Researcher: Which surface of the target does this binder cover?

Modeller: An exposed strand edge and the neighbouring helical face of an acyl-CoA thioesterase from a Leptospiraceae bacterium. Nothing here is measured: the structures are predicted, and each effect is judged from the modelled interface.

Researcher: The target sequence is: MEYSNLNQKILRSEHRIRFSECDAFGHMNNALYLSHFIETRTAQLRDTHGFDAFEQGKTTGRNWVVQDTRIRYFFPAQLNKLVTTETRLLEFDRNTLRPEGLMYDYTTGRLHALVWFRLSYVDLERGRPARHEPEFLSLVESLLDDSPELERDDFEKRIKQIQSEGRAPVAIAS

The starting minibinder, of 81 residues, is: SRLRRYVANLLDFSAGIPASVVQRLAERVRPVPPSEIIVRLTPEGDSFAVRARVRAEDGTESEVAFRVSEDNPRAEAEAED

In silico complex, binder last:
């Protein structure tokens, strides 16, 4: 199986779980998963596609706000473990984006969390919905994971799909 | 200014659900860890209506509803059974 940089629809990066992110038992705080997913996808889009949502807000006066969130917690991410965070775009339209985030142990592939967000594009000055700019829609069309097998509508079915797929261990030398 | 504070609040929600909300939801199901959290944010004029539900690993559920605005940025949550 190949997870090359040539497949720019699924973005991946690694994060080591830090002491400041954990509770007294060494488990990542449940709230910090959510900020991690948002910040990680923001960085992944900047690093992979040159898209910076903060700069978007400065130049257009528009940005995305989280309208809906659904997160499932599996095995707790633990202090000092390296995790992989994968993100992809499940769906979009003229006003919204629905990204997915998946966190798992870098070495073993053990699942930690799955999140679905719905983001609404908003005129920040007016606080009202806005349509995506044409240039952005071209990027979003290239980001959409349009795989026919991908469960994009039913969160529980998506969890079962992910659990059945398994994840290849990361090679030590790579 | 008022615009700057509004943008700061918006960016905090754009980084995800405020930590205090998640902690409050998790507390409603203690000692059992939360297994799932669902939050819906709906714009209502100069504020946001927030509805949130937590499910614990043993299947118990709790809900809260509250509003966030420039006048009430910390948000007061009401428990719903």
């Amino acid at each position: 199986m190949e997870y090359s940089n040539l497949n720019q629809k699924i973005l991946r990066s690694e994060h080591r779980i830090r002491f400041s992110e954990c509770d007294a038992f060494g488990h990542m705080n449940n709230a910090l998963y959510l900020s991690h997913f948002i910040e990680t996808r923001t960085a992944q889009l900047r690093d992979t596609h040159g898209f910076d949502a903060f700069e978007q807000g400065k130049t257009t006066g528009r940005n995305w706000v989280v309208q809906d969130t659904r997160i499932r917690y599996f095995f707790p991410a633990q202090l000092n473990k390296l995790v992989t965070t994968e993100t992809r775009l499940l769906e979009f339209d003229r006003n919204t984006l629905r990204p997915e985030g998946l966190m798992y142990d870098y070495t073993t592939g053990r699942l930690h969390a799955l999140v679905w967000f719905r983001l609404s594009y908003v005129d920040l000055e007016r606080g009202r919905p806005a349509r995506h700019e044409p240039e952005f829609l071209s990027l979003v069309e290239s980001l959409l994971d349009d795989s026919p097998e991908l469960e994009r509508d039913d969160f529980e079915k998506r969890i079962k799909q992910i659990q059945s797929e398994g994840r290849a261990p990361v090679a030590i030398a790579s | 200014s008022r615009l700057r504070r509004y943008v700061a609040n918006l960016l905090d929600f754009s980084a995800g659900i405020p930590a205090s909300v998640v902690q409050r939801l998790a507390e409603r199901v203690r000692p059992v860890p939360p297994s799932e959290i669902i939050v819906r944010l709906t714009p209502e004029g100069d504020s946001f209506a927030v509805r949130a539900r937590v499910r614990a690993e043993d299947g118990t559920e709790s809900e809260v509803a509250f509003r966030v605005s420039e006048d009430n940025p910390r948000a007061e949550a009401e428990a719903e059974d």

How do they meet?

Modeller: In the binder's first strand, S35, I37, V39 and L41 form backbone hydrogen bonds with target Y73, I71, T69 and Q67. Its second helix rests against target A31 and L34. Each step edits the parent, meaning the best binder so far.

Researcher: Take E36P first, paired with its strand neighbour as E36→P/I37→A. Binder E36 forms salt bridges with target R70 and R72, while I37 pairs with target I71 and leans on Y73. What happens?

Modeller: Predicted affinity decreases sharply, and no reliable binding pose emerges. Proline removes the charge and suits strands poorly, while alanine offers less packing surface. Either could be responsible.

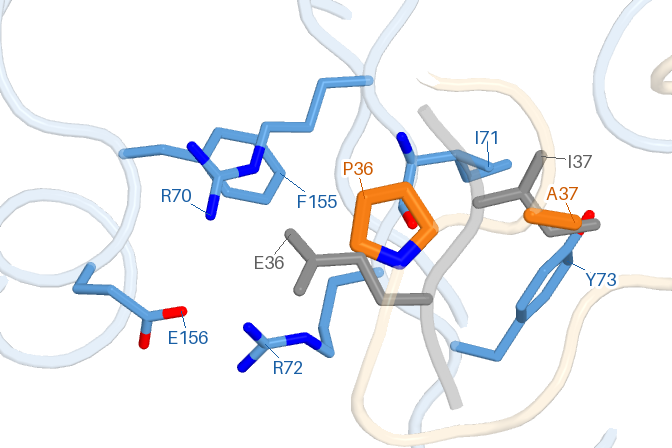
E36→P/I37→A laid onto the parent's pose near target R70, I71, R72 and Y73, with old side chains gray, new ones orange and target residues blue. These views use one predicted model apiece and draw its polar contacts as dashes; the text counts only contacts that most of the models share.

Researcher: What about A15→F/G16→F? Both old residues, in the second helix, just brush target I38.

Modeller: The pair is predicted to be damaging. Binder F15 reaches target A53 and N63, and F16 lies against target I38, W64, V66 and L119. These added contacts don't explain the loss; perhaps adjacent rings are too bulky to seat well.

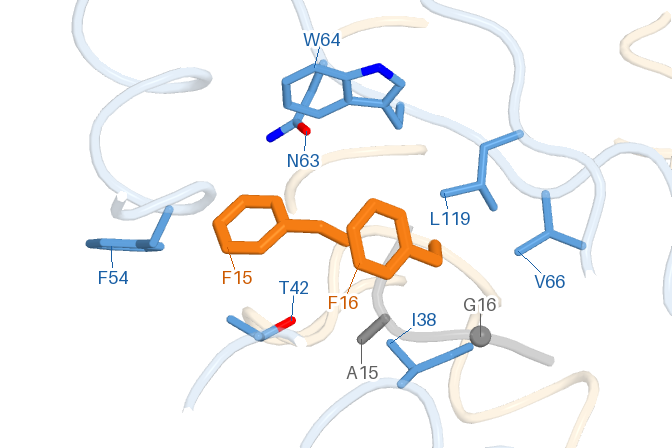
A15→F/G16→F, with the old binder laid onto the new pose, near target I38, N63, W64, V66 and L119.

Researcher: And V7→G/P43→I? Neither binder V7, in a loop, nor P43, in the first strand, has a steady target contact.

Modeller: Predicted affinity increases, making this the parent. Binder I43 grazes target V65 and V122, while E36 stops packing against target R72 but keeps the salt bridge. Replacing proline may regularize the strand, or glycine may free the loop.

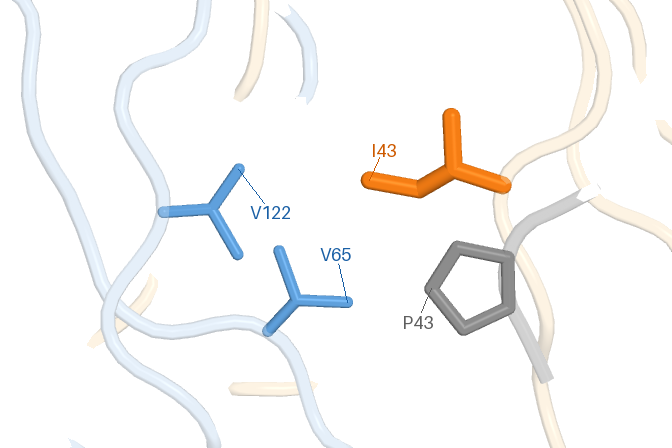
P43→I beside target V65 and V122.

Researcher: Next is F13→L/E36→R. Binder F13, in the second helix, rests on target N63 and V65, and E36 pairs with the target arginines.

Modeller: This is predicted to be severely damaging, with no dependable pose. Arginine facing target R70 and R72 probably turns attraction into repulsion, though losing the aromatic ring may also matter.

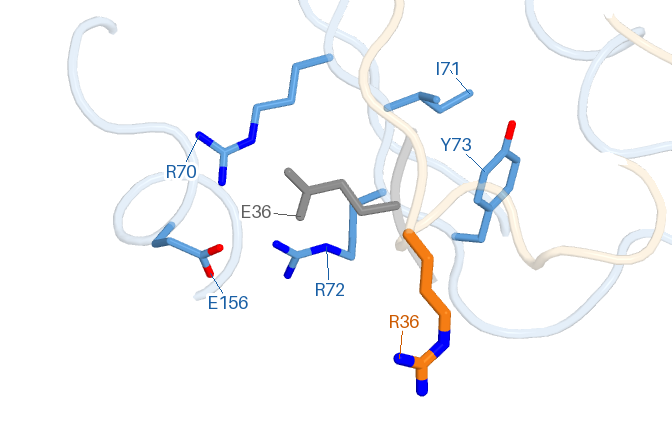
E36→R laid onto the parent's pose near target R70, R72 and E156.

Researcher: How does A15→F/I17→V fare? In the second helix, A15 skims target I38 and T42, and I17 sits against target I38 and V66.

Modeller: Predicted affinity decreases greatly, and the binder cannot be placed with confidence. Phenylalanine may crowd the helix while valine shortens a hydrophobic contact, but their effects aren't separated.

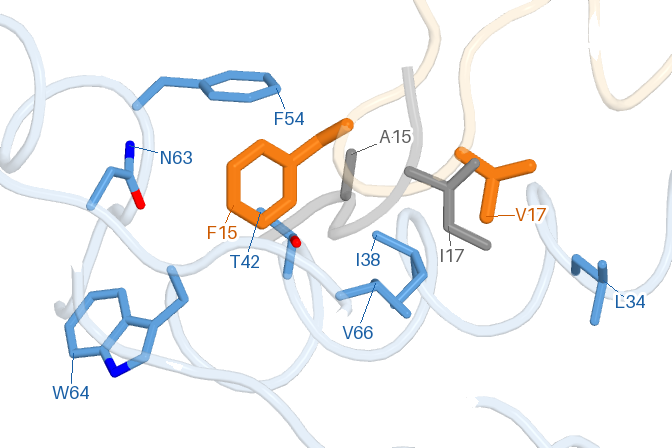
A15→F/I17→V near target L34, I38, T42 and V66.

Researcher: What of S35→A/I37→V? Binder S35 bonds to the backbone of target Y73; I37 bonds to target I71 and packs against I71 and Y73.

Modeller: The pair is predicted to be advantageous and is carried forward. The backbone bonds persist, and V37 still meets target Y73. Nearby, binder P31 and P33 take over from P34 against target N30 and Y73. Valine suits strands, and the smaller side chains may let the adjoining loop resettle.

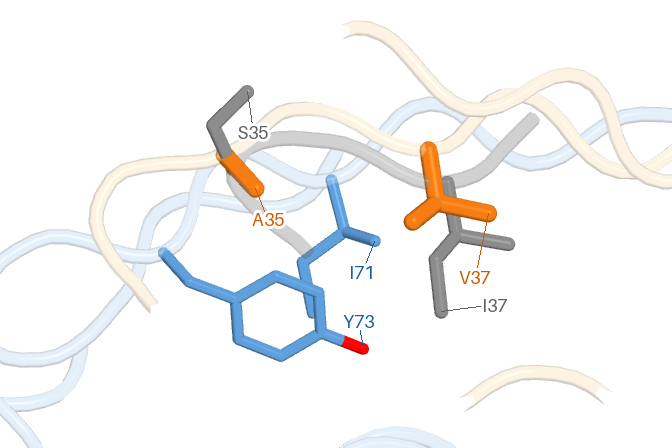
S35→A/I37→V opposite target I71 and Y73.

Researcher: Then I17→L/F48→R? Binder I17 contacts target I38 and V66, and F48, in the second strand, lightly touches target V65.

Modeller: There is a large decrease in predicted affinity, and the pose becomes uncertain. Leucine's different branching may fit poorly, or arginine's charge may be unwelcome beside a nonpolar patch.

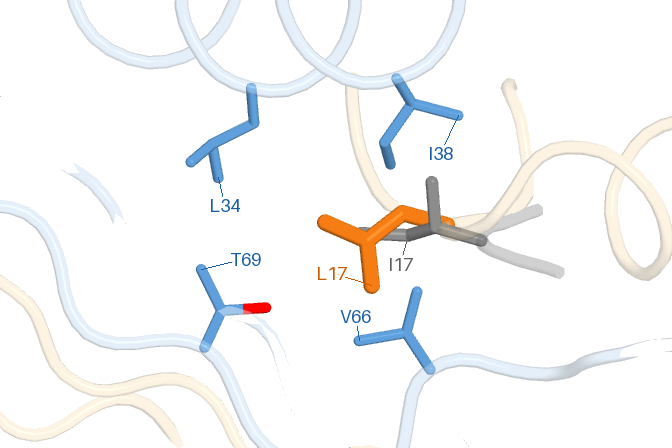
I17→L near target L34, I38, V66 and T69.

Researcher: Consider L3→Q/R40→G. Binder L3, in the first helix, lies against target L124, and R40, in the first strand, forms a salt bridge with target D68.

Modeller: Together they are predicted to be highly damaging. Binder Q3 has no lasting contact, and G40 only skims target Q67 and D68. Lost hydrophobic packing, lost charge pairing and a floppier strand could all contribute.

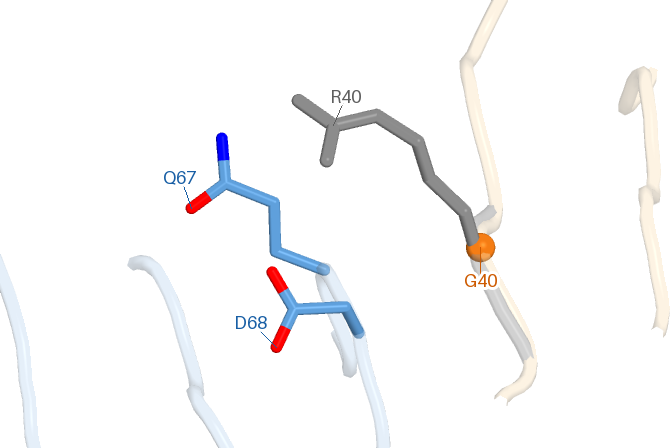
R40→G beside target Q67 and D68.

Researcher: And L10→Q/L41→F? Binder L10, in the second helix, brushes target L124, while L41 pairs with the backbone of target Q67.

Modeller: Predicted affinity decreases. Binder F41 keeps that bond and adds packing against target V66 and Q67, and F48 settles on target V65. However, Q10 makes no steady contact, and binder V22 leaves target S35. The losses may outweigh the added packing.

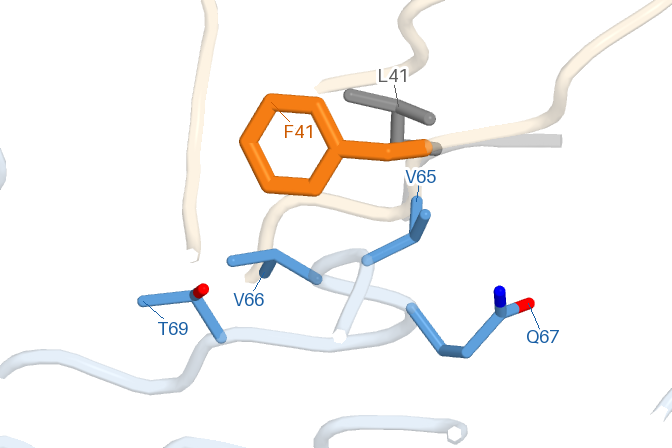
L41→F near target V65, V66, Q67 and T69.

Researcher: What does A15→I/P18→V do? In the second helix, A15 grazes a patch including target I38, W64 and V66, and P18 has no regular partner.

Modeller: Predicted affinity increases, and this becomes the parent. Binder I15 packs against target L34, I38, V66 and F117, and V18 against target L34, V66 and T69. The pose shifts: binder G16 and I17 give up contacts, while S1 bonds to target E125 and A8 meets target G57 and N63. Branched aliphatic side chains probably suit this hydrophobic surface, and removing proline may help the helix.

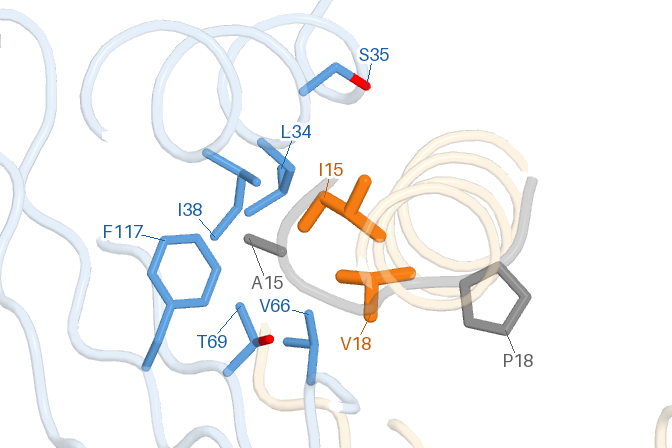
A15→I/P18→V, with the old binder laid onto the new pose, near target L34, I38, V66, T69 and F117.

Researcher: How about S14→T/R55→T? Binder S14, in the second helix, touches target V65 and V66 and hydrogen-bonds to the latter's backbone. Binder R55, in the second strand, sits near the like charge of target R72.

Modeller: Both together are predicted to be tolerated, without a gain, so the parent stays. Threonine keeps serine's contacts, presumably through its hydroxyl and similar size. Binder T55 stays clear of the target, so the apparent repulsion may matter little.

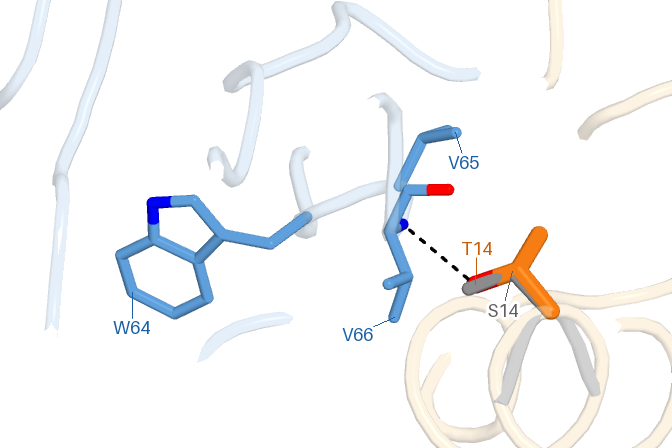
S14→T beside target W64, V65 and V66.

Researcher: And S14→T/R40→K, where the serine bonds to target V66 and the arginine pairs with target D68?

Modeller: Predicted affinity is essentially unchanged, and the parent is retained. The hydrogen bond and salt bridge both survive, suggesting that lysine supplies the positive charge adequately.

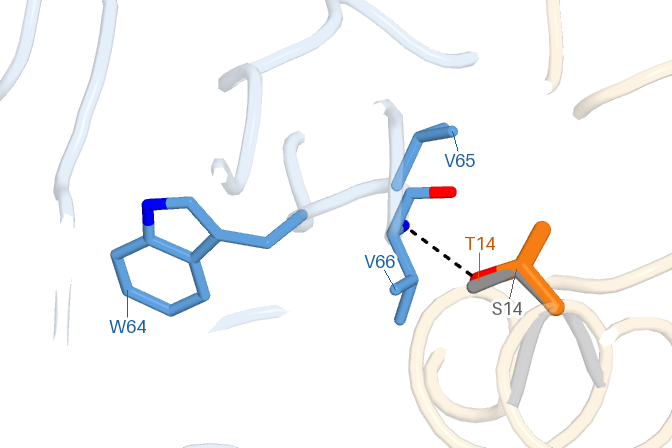
S14→T with target W64, V65 and V66.

Researcher: What about R40→K/E57→A? Binder R40 pairs with target D68, while E57, in a loop, has no steady contact.

Modeller: The step is predicted to be neutral and isn't adopted. Lysine again holds the salt bridge, and alanine remains off the interface, which likely explains the indifference.

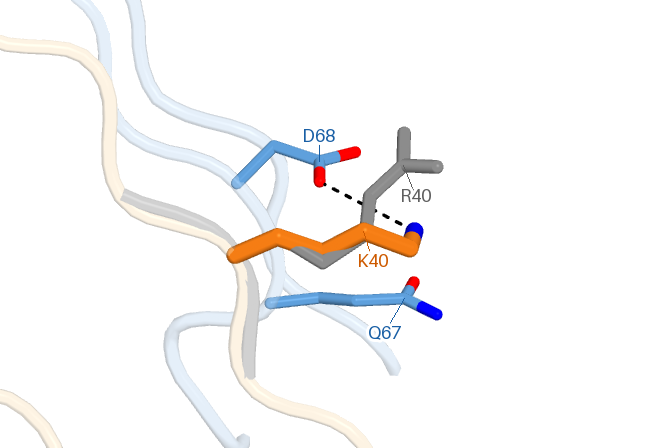
R40→K opposite target Q67 and D68.

Researcher: Take S14→R/E36→Q. Binder S14 bonds to target V66, and E36 packs and pairs with target R70 and R72.

Modeller: Predicted affinity decreases steeply, leaving no trustworthy pose. Arginine may be too large for serine's place, and glutamine cannot form salt bridges. Either edit, or both, could account for it.

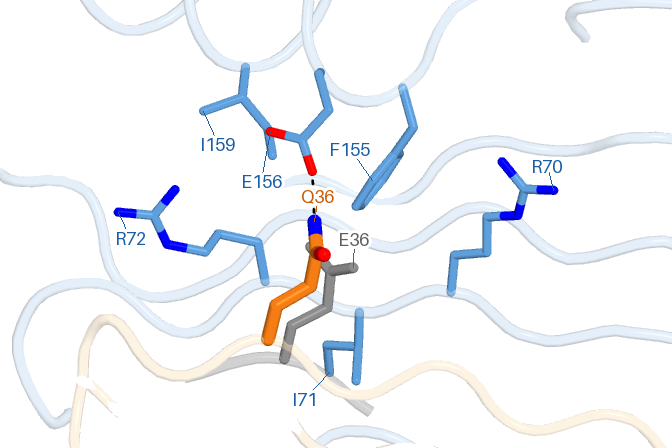
E36→Q near target R70, R72 and E156.

Researcher: And S14→T/E57→A, changing the serine against target V65 and V66 and the loop glutamate without a partner?

Modeller: This is predicted to be tolerated, about level with the parent, which stays. Binder T14 preserves the packing and hydrogen bond, and A57 makes no steady contact, so the interface probably changes little.

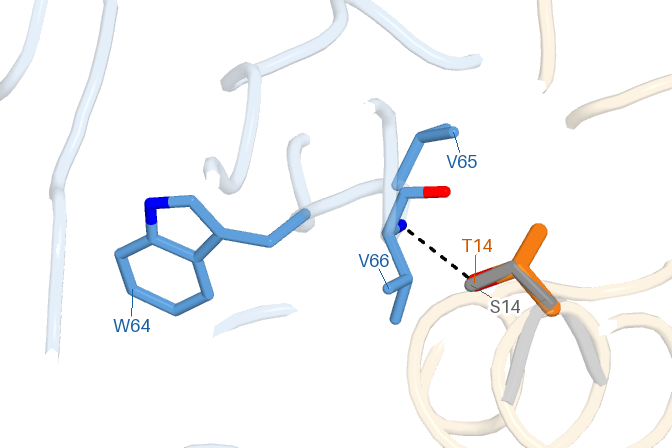
S14→T alongside target W64, V65 and V66.

Researcher: Which design is best overall?

Modeller: The one carrying V7→G/A15→I/P18→V/S35→A/I37→V/P43→I, with a confidently modelled interface and predicted affinity far above the start. Its sequence is: SRLRRYGANLLDFSIGIVASVVQRLAERVRPVPPAEVIVRLTIEGDSFAVRARVRAEDGTESEVAFRVSEDNPRAEAEAED

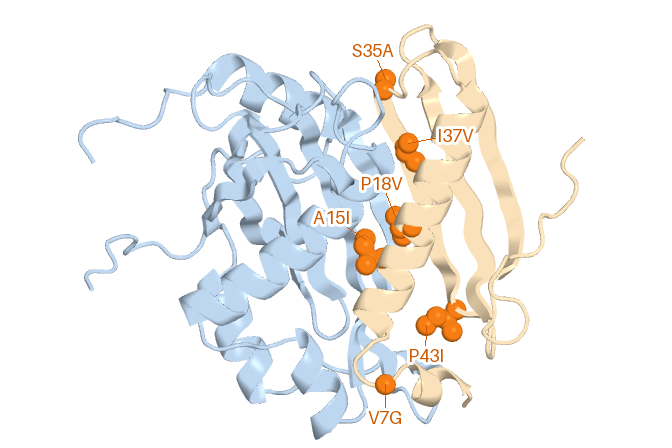
The whole final complex, with the target pale blue, the binder pale orange and side chains that differ from the start as orange spheres.

Researcher: So what does this target want from a binder?

Modeller: The predictions favor a strand whose positions 35, 37, 39 and 41 pair with the target backbone from Y73 to Q67. Along it, they favor glutamate at 36 facing target R70 and R72, and arginine or lysine at 40 facing target D68.

On the binder's second helix, they favor a small hydroxyl side chain at 14 for the backbone of target V66, and branched hydrophobic residues at 15 and 18 for the patch around target L34 and V66. Binder L3, L10, L11, V22, I43 and F48 extend the nonpolar contact.

They disfavor variants that lose the charges at binder 36 or 40, put phenylalanine at 15 or arginine at 14, or make 3, 10 or 48 polar. Even conservative changes at 17 appear in damaging steps before the pose shifts. All these edits come in pairs, so each warning about a single position remains an inference.